Researcher: How does a nanobody grip a surface that mixes charges, amides and oily side chains? Each polar group it buries gives up water and needs a new partner. Our target is a bacterial UspA domain-containing protein.

Target sequence: MLNFKNILYSIDLDSKNISSLEKALEFAQFFNCPIHILYVNDIEAGYRHPTDREDAVALRVKEIVPESILENLDIIYAVSKGKTAEEIFRYAQNNNIDLIIVGHKHRGKLYSSLFDSTDVNIIDAASLPVLVIPEK

Starting nanobody: QVQLQESGGGLVQSGGSLRLSCAASRNISSFSRMGWYRQAPGNQRELVASIWIDGSPNYVDSVKGRFTISRDIAENTVYLQMNSLNPEDTAVYYCKGTIRENFKNDYYWGKGTQVTVSS

Folding the sequences together gives this model.
Amino acid sequence: MLNFKNILYSIDLDSKNISSLEKALEFAQFFNCPIHILYVNDIEAGYRHPTDREDAVALRVKEIVPESILENLDIIYAVSKGKTAEEIFRYAQNNNIDLIIVGHKHRGKLYSSLFDSTDVNIIDAASLPVLVIPEK
Amino acid sequence: QVQLQESGGGLVQSGGSLRLSCAASRNISSFSRMGWYRQAPGNQRELVASIWIDGSPNYVDSVKGRFTISRDIAENTVYLQMNSLNPEDTAVYYCKGTIRENFKNDYYWGKGTQVTVSS
């Protein structure tokens, strides 16, 4: 039976659309597993409000997601600094992640970092499933 | 019907150890996942460690290498061995069990046990 024991969601703090975050939280609820919400502070990405603080990420999630959803989830907030794709897969290896979830908006920075790079071999070498959730 | 009872909490000096026990009124193999959570005053309850039905453990970073979750199926008990304790570990520790049926999770909580680590 398919089961995930640690799910990683890479969060975009500049996005106003939370539909992919909500679905990632539904996956974690369904599989009853921890979800790691990772923000990669990638200085080349040009984020408007970058942060190195886990509590800032947690505050943002608590502002936009109902407490009733959050209170039954095992959420682990994390921040990393570096190149987005490299930091995502390094975190995944170090934390026994078995599913990576990202949102996709046309030409979104997270998607481009993972799939448009000539260094996409990191994804292939990790052999980890990546679930891409379209955002409208 | 499903009951979880924690024990083993108490007062300990910094650097010390405690072993928490969670006794279940039901065969622990019926839980898809069991875990330990803690809540310090003024904070939200947070995951510490969990163990899956297949015996695989999971830990948060702040306790890796110091805490060990284990279980004894014959005794219907889940344990948390806590070593190298520091004052930041002071909290009420709760046992949680999840039973999954028909694609739905049912959650059961113990009443908690106090752990106090003095400097």

Modeller: All structures and outcomes here are computed predictions, with no laboratory measurement behind them. Numbering runs sequentially along each chain, without an antibody scheme. Each trial mutates the baseline, the best binder so far.

Researcher: Take Lys96 to Arg in CDR3. The lysine only grazes target Asn72. Is that a neutral change for binding?

Modeller: No, it's predicted to be beneficial, and becomes the baseline. Arg96 hydrogen-bonds to the target's Asn72 backbone and forms a salt bridge with its Asp74, probably helped by arginine's longer reach. Elsewhere, binder Ser32 and Arg33 gain hydrogen bonds to target Asn32, while binder Gln44, Ser56 and Thr98 lose their bonds to the target.

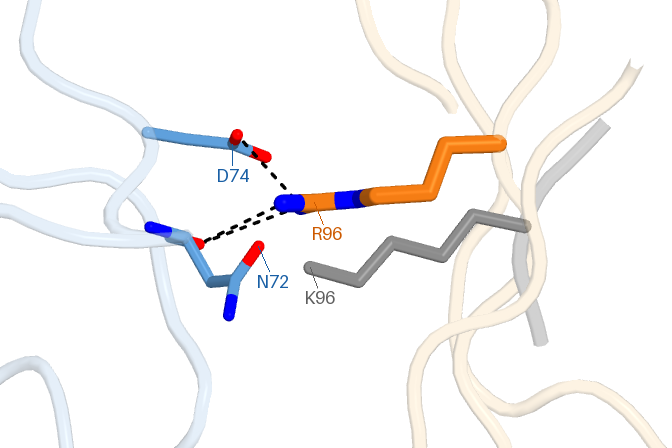
Lys96 to Arg, with the old side chain gray, the new one orange, and target Asn72 and Asp74 blue. These views use one predicted model apiece and draw its polar contacts as dashes; the description keeps to bonds found in a majority of the models.

Researcher: CDR3's Asn105 hydrogen-bonds to the target's Gln29 backbone and rests against its Asn32. True or false: Asn105 to Thr would outperform the baseline.

Modeller: False, it's expected to underperform badly. The binder can no longer be placed reliably. Threonine, shorter and branched, may fail to reach that backbone.

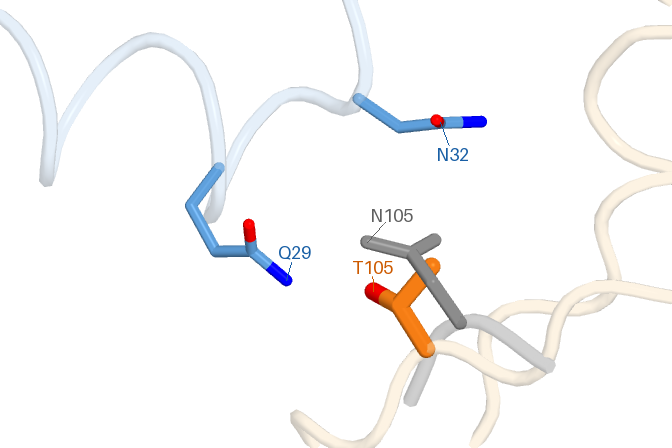
Asn105 to Thr beside target Gln29 and Asn32.

Researcher: Consider Ser32 to Tyr, Tyr59 to Arg and Thr98 to Trp together. CDR1's Ser32 hydrogen-bonds to target Asn32, which CDR3's Thr98 brushes, and CDR2's Tyr59 grazes target Ile76. Is affinity enhanced?

Modeller: No, predicted affinity is greatly diminished, with no dependable binding arrangement. Two bulky rings may crowd target Asn32, though no single mutation can be blamed.

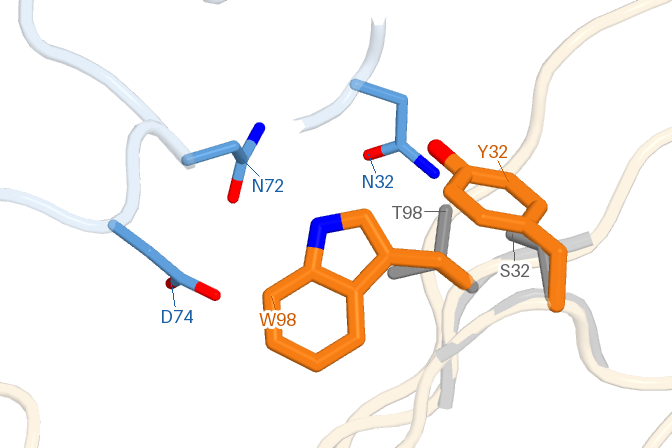
Ser32 to Tyr and Thr98 to Trp, overlaid on the earlier pose, with target Asn32, Asn72 and Asp74.

Researcher: In CDR3, Phe103 lies against target Phe30, while Tyr107 hydrogen-bonds to target Gln29 and touches target Asn72. CDR2's Pro57 has no lasting contact. What happens with Pro57 to Glu, Phe103 to Gly and Tyr107 to Asn?

Modeller: Modelled binding gets much weaker, and the new contacts are uncertain. Removing two aromatic rings from the interface is a plausible cause.

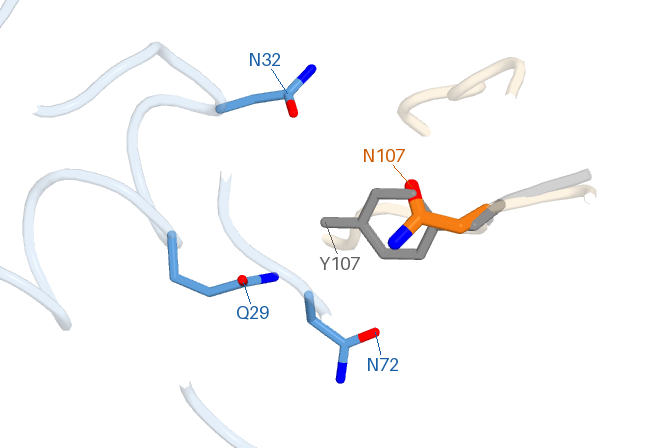
Tyr107 to Asn near target Gln29, Asn32 and Asn72.

Researcher: Is Tyr107 to Gly alone neutral, at that same contact with target Gln29 and Asn72?

Modeller: No, it's predicted to be highly detrimental, leaving no clear pose. Glycine offers neither ring nor hydroxyl and may loosen the loop, which suggests this tyrosine matters by itself.

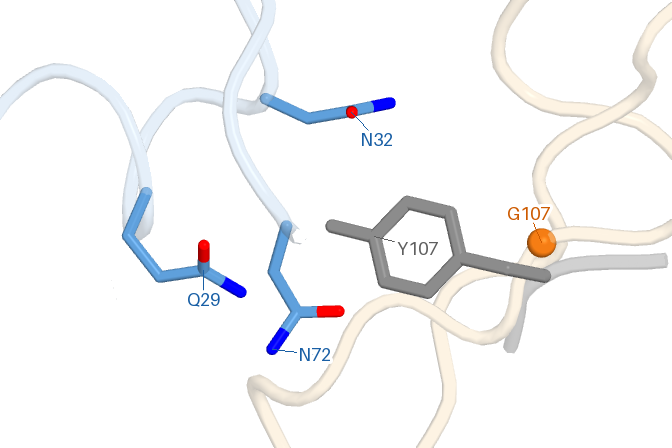
Tyr107 to Gly near target Gln29, Asn32 and Asn72.

Researcher: Binder Arg96 links the target's Asn72 backbone and Asp74. True or false: Arg96 to Gln would bind better than the baseline.

Modeller: False, it's expected to bind far worse, and its placement is unresolved. Glutamine can donate hydrogen bonds, but the missing positive charge probably matters near target Asp74.

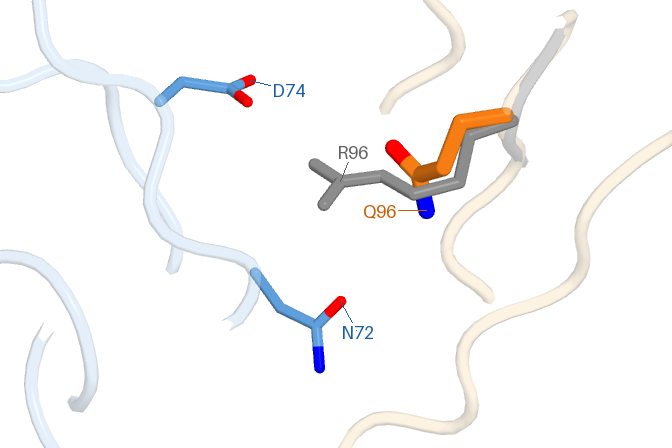
Arg96 to Gln, overlaid on the earlier pose, with target Asn72 and Asp74.

Researcher: Combine Arg96 to Gln with Asp54 to Glu and Arg100 to His. CDR2's Asp54 forms a salt bridge with target Lys5. CDR3's Arg100 hydrogen-bonds to the target's Phe30 backbone and leans on its Phe31 and Asn32. Does this variant show enhanced affinity?

Modeller: No, computed affinity is sharply diminished, without a trustworthy pose. Gln96 is already damaging alone, so the effects of the other two mutations stay hidden.

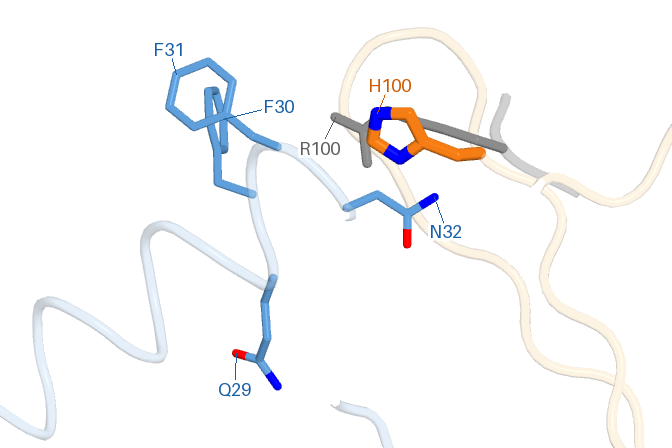
Arg100 to His beside target Gln29, Phe30, Phe31 and Asn32.

Researcher: What happens with Ser32 to Asn, Asn58 to Gly and Arg100 to Ser? Binder Ser32 and Arg100 hold the target's Phe30 to Asn32 stretch, while CDR2's Asn58 hydrogen-bonds to target Asn6 and touches target Pro34 and Ile76.

Modeller: Predicted binding gets much weaker, and no convincing complex emerges. Shortening binder residues 58 and 100 may strip contacts from two patches at once.

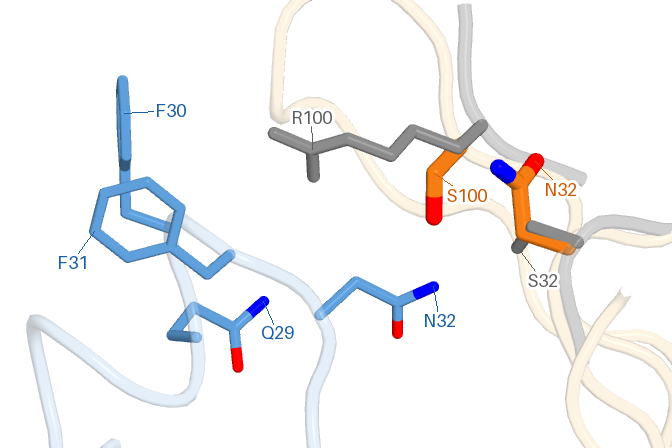
Arg100 to Ser and Ser32 to Asn, overlaid on the earlier pose, with target Gln29 through Asn32.

Researcher: Now Ser32 to Ala, Ser56 to Pro and Asn58 to Asp. Binder Ser32 and Asn58 bond to target Asn32 and Asn6 respectively, and CDR2's Ser56 skims target Lys5. Is the combination neutral?

Modeller: No, it's predicted to be very detrimental. Asp58 keeps the bond to target Asn6 but loses the packing against target Pro34 and Ile76. Ala32 and Pro56 make no persistent contact, and framework Leu47 leaves target Ile76. The lost packing may outweigh hydrogen bonds regained by binder Gln44 and Thr98.

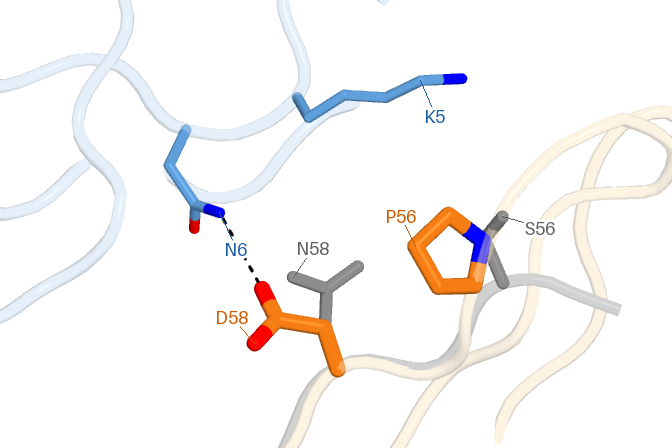
Asn58 to Asp and Ser56 to Pro, with the old binder overlaid on the new pose, near target Lys5 and Asn6.

Researcher: Binder Arg100 reaches the target's Phe30 backbone, Phe31 and Asn32. True or false: Arg100 to Asn alone would outperform the baseline.

Modeller: False, it's expected to fall far short, with no reliable docking. Asparagine probably lacks the length to both reach that backbone and lie along its neighbours.

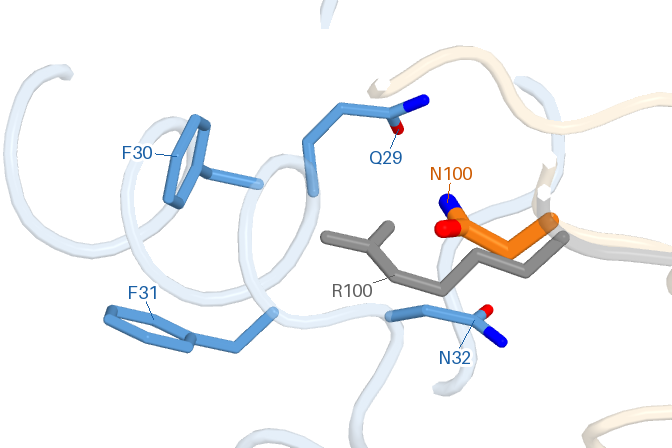
Arg100 to Asn, overlaid on the earlier pose, with target Gln29 through Asn32.

Researcher: Does Arg96 to Glu, at the contact with target Asn72 and Asp74, enhance affinity?

Modeller: No, modelled affinity is greatly diminished, and the interface is undefined. Glutamate would likely repel target Asp74. Together with the glutamine trial, this points to a preference for positive charge.

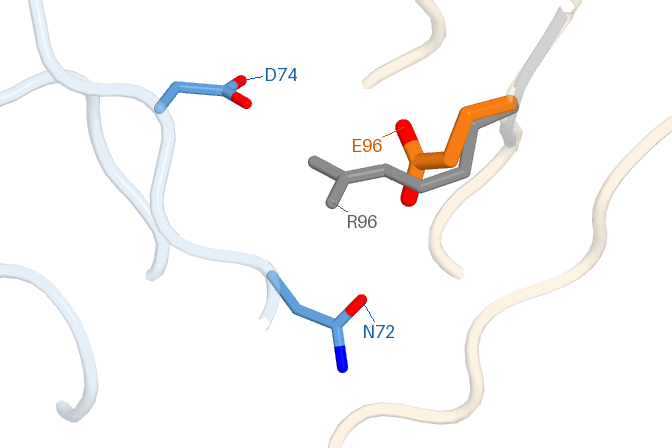
Arg96 to Glu, overlaid on the earlier pose, with target Asn72 and Asp74.

Researcher: What happens if we go with Asn58 to Phe? The asparagine hydrogen-bonds to target Asn6 and touches target Pro34 and Ile76.

Modeller: Predicted binding improves, and Phe58 joins Arg96 in the baseline. The hydrogen bond goes, but the ring nestles against target Asn6, Pro34, His36 and Ile76. Covering this partly nonpolar patch probably repays the loss. Binder Gln44 and Ser56 also regain bonds to target Lys62 and Lys5 respectively, while binder Arg33 and Leu47 shed some packing.

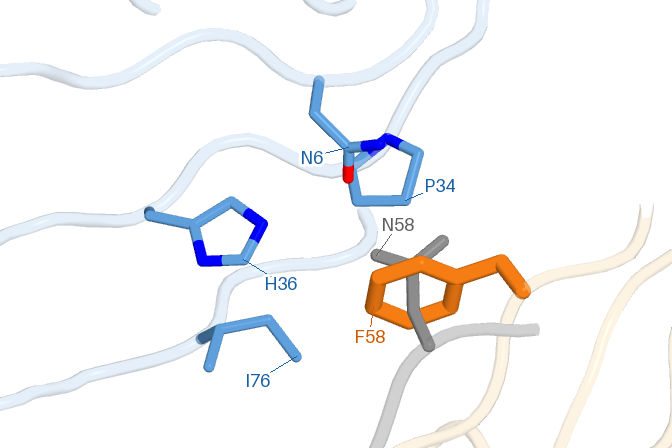
Asn58 to Phe among target Asn6, Pro34, His36 and Ile76.

Researcher: Take Ser56 to Thr, Arg96 to Lys and Asn102 to Gly. Ser56 hydrogen-bonds to target Lys5, Arg96 holds target Asn72 and Asp74, and CDR3's Asn102 has no stable contact. Is this neutral?

Modeller: No, it's predicted to be beneficial, and all three enter the baseline. Thr56 keeps the bond and adds packing against target Lys5, Lys96 merely grazes target Asn72, and Gly102 stays clear. At target Asn32, binder Thr98 regains its hydrogen bond and binder Asn105 loses its packing. Threonine's methyl or glycine's flexibility may help, but neither is isolated, and the contacts don't fully explain why losing the salt bridge is affordable.

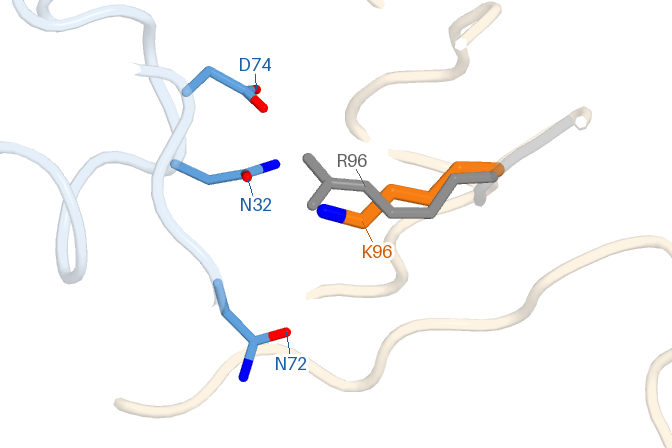
Arg96 to Lys near target Asn32, Asn72 and Asp74.

Researcher: CDR1's Arg33 hydrogen-bonds to the target's Asn32 backbone, rests on its Pro34 and forms a salt bridge with its Asp74. True or false: Arg33 to His would outperform the baseline.

Modeller: False, it's expected to underperform severely, with no credible bound position. Histidine is shorter and mostly uncharged, so it probably cannot span those partners.

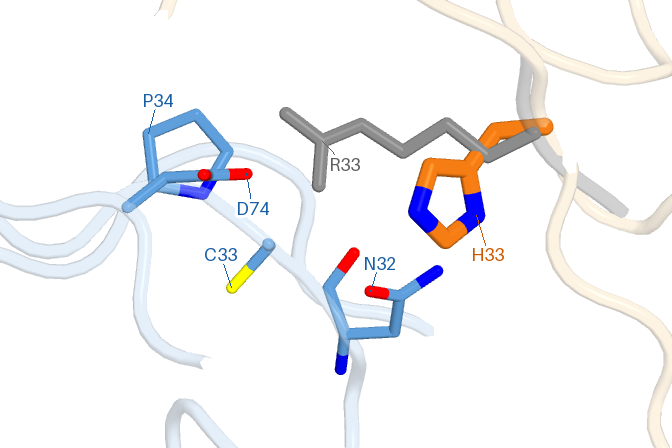
Arg33 to His, overlaid on the earlier pose, with target Asn32, Cys33, Pro34 and Asp74.

Researcher: Binder Thr56 holds target Lys5, while binder Arg100 and Phe103 meet target Phe30. Do Thr56 to Asp, Arg100 to Asp and Phe103 to Trp together enhance affinity?

Modeller: No, computed affinity is much diminished, and the contacts cannot be read with confidence. Asp100 is a suspect, since the similarly short asparagine fares badly there, but the other mutations may contribute.

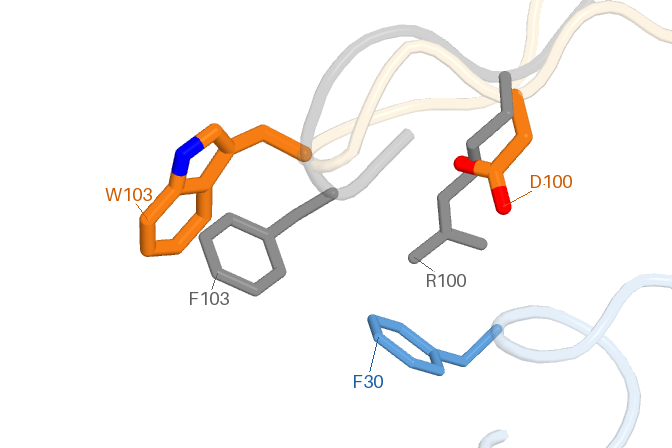
Phe103 to Trp and Arg100 to Asp, overlaid on the earlier pose, with target Phe30.

Researcher: What happens with Phe58 to Pro, where the ring covers target Asn6, Pro34, His36 and Ile76?

Modeller: Predicted binding gets far weaker. Pro58 makes no sustained contact with the target. It likely leaves the patch uncovered and may distort the binder's backbone.

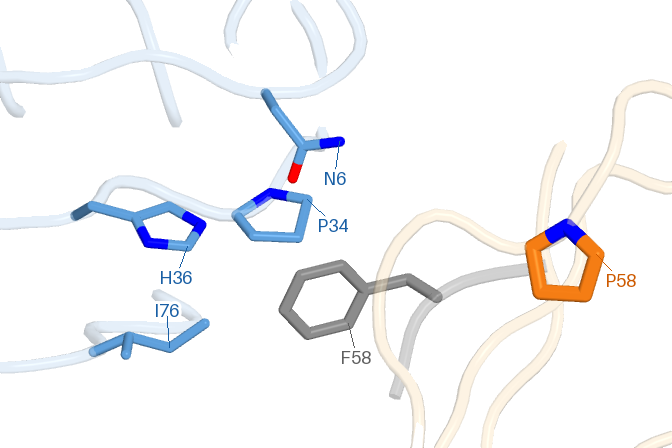
Phe58 to Pro beside target Asn6, Pro34, His36 and Ile76.

Researcher: Which design comes out best overall?

Modeller: The one carrying Ser56 to Thr, Asn58 to Phe and Asn102 to Gly, with position 96 back at lysine. It is predicted to bind far better than the start.

Final sequence: QVQLQESGGGLVQSGGSLRLSCAASRNISSFSRMGWYRQAPGNQRELVASIWIDGTPFYVDSVKGRFTISRDIAENTVYLQMNSLNPEDTAVYYCKGTIREGFKNDYYWGKGTQVTVSS

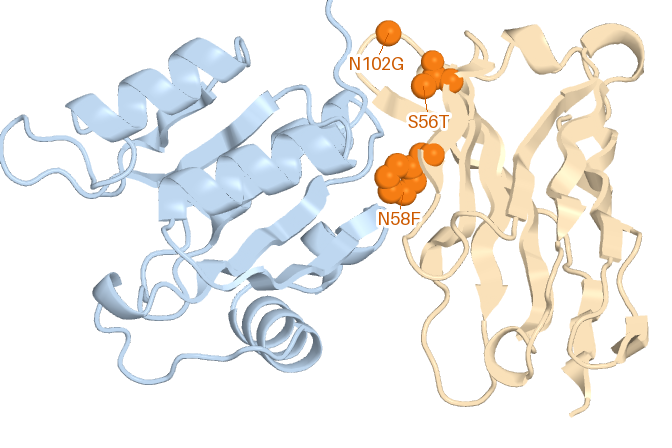
The whole final complex, target pale blue and binder pale orange, with side chains that differ from the start as orange spheres.

Researcher: So what does this target want from a binder?

Modeller: The predictions favor an aromatic ring at binder position 58, over target Pro34, His36 and Ile76. Near target Asp74 they favor positive charge, from Arg33 and either Lys or Arg at 96, alongside framework Tyr37 and Leu47. In CDR3 they favor long Arg100 and the Asn105 amide for reaching the target's helix backbone, and aromatic Tyr107 against target Asn72.

Binder Phe103 also covers target Phe30, and binder Trp52, Asp54 and Thr56 surround target Lys5, though none of these is tested alone. The predictions argue against neutral or acidic replacements at 96, histidine at 33, proline at 58, and shorter side chains at 100, 105 or 107.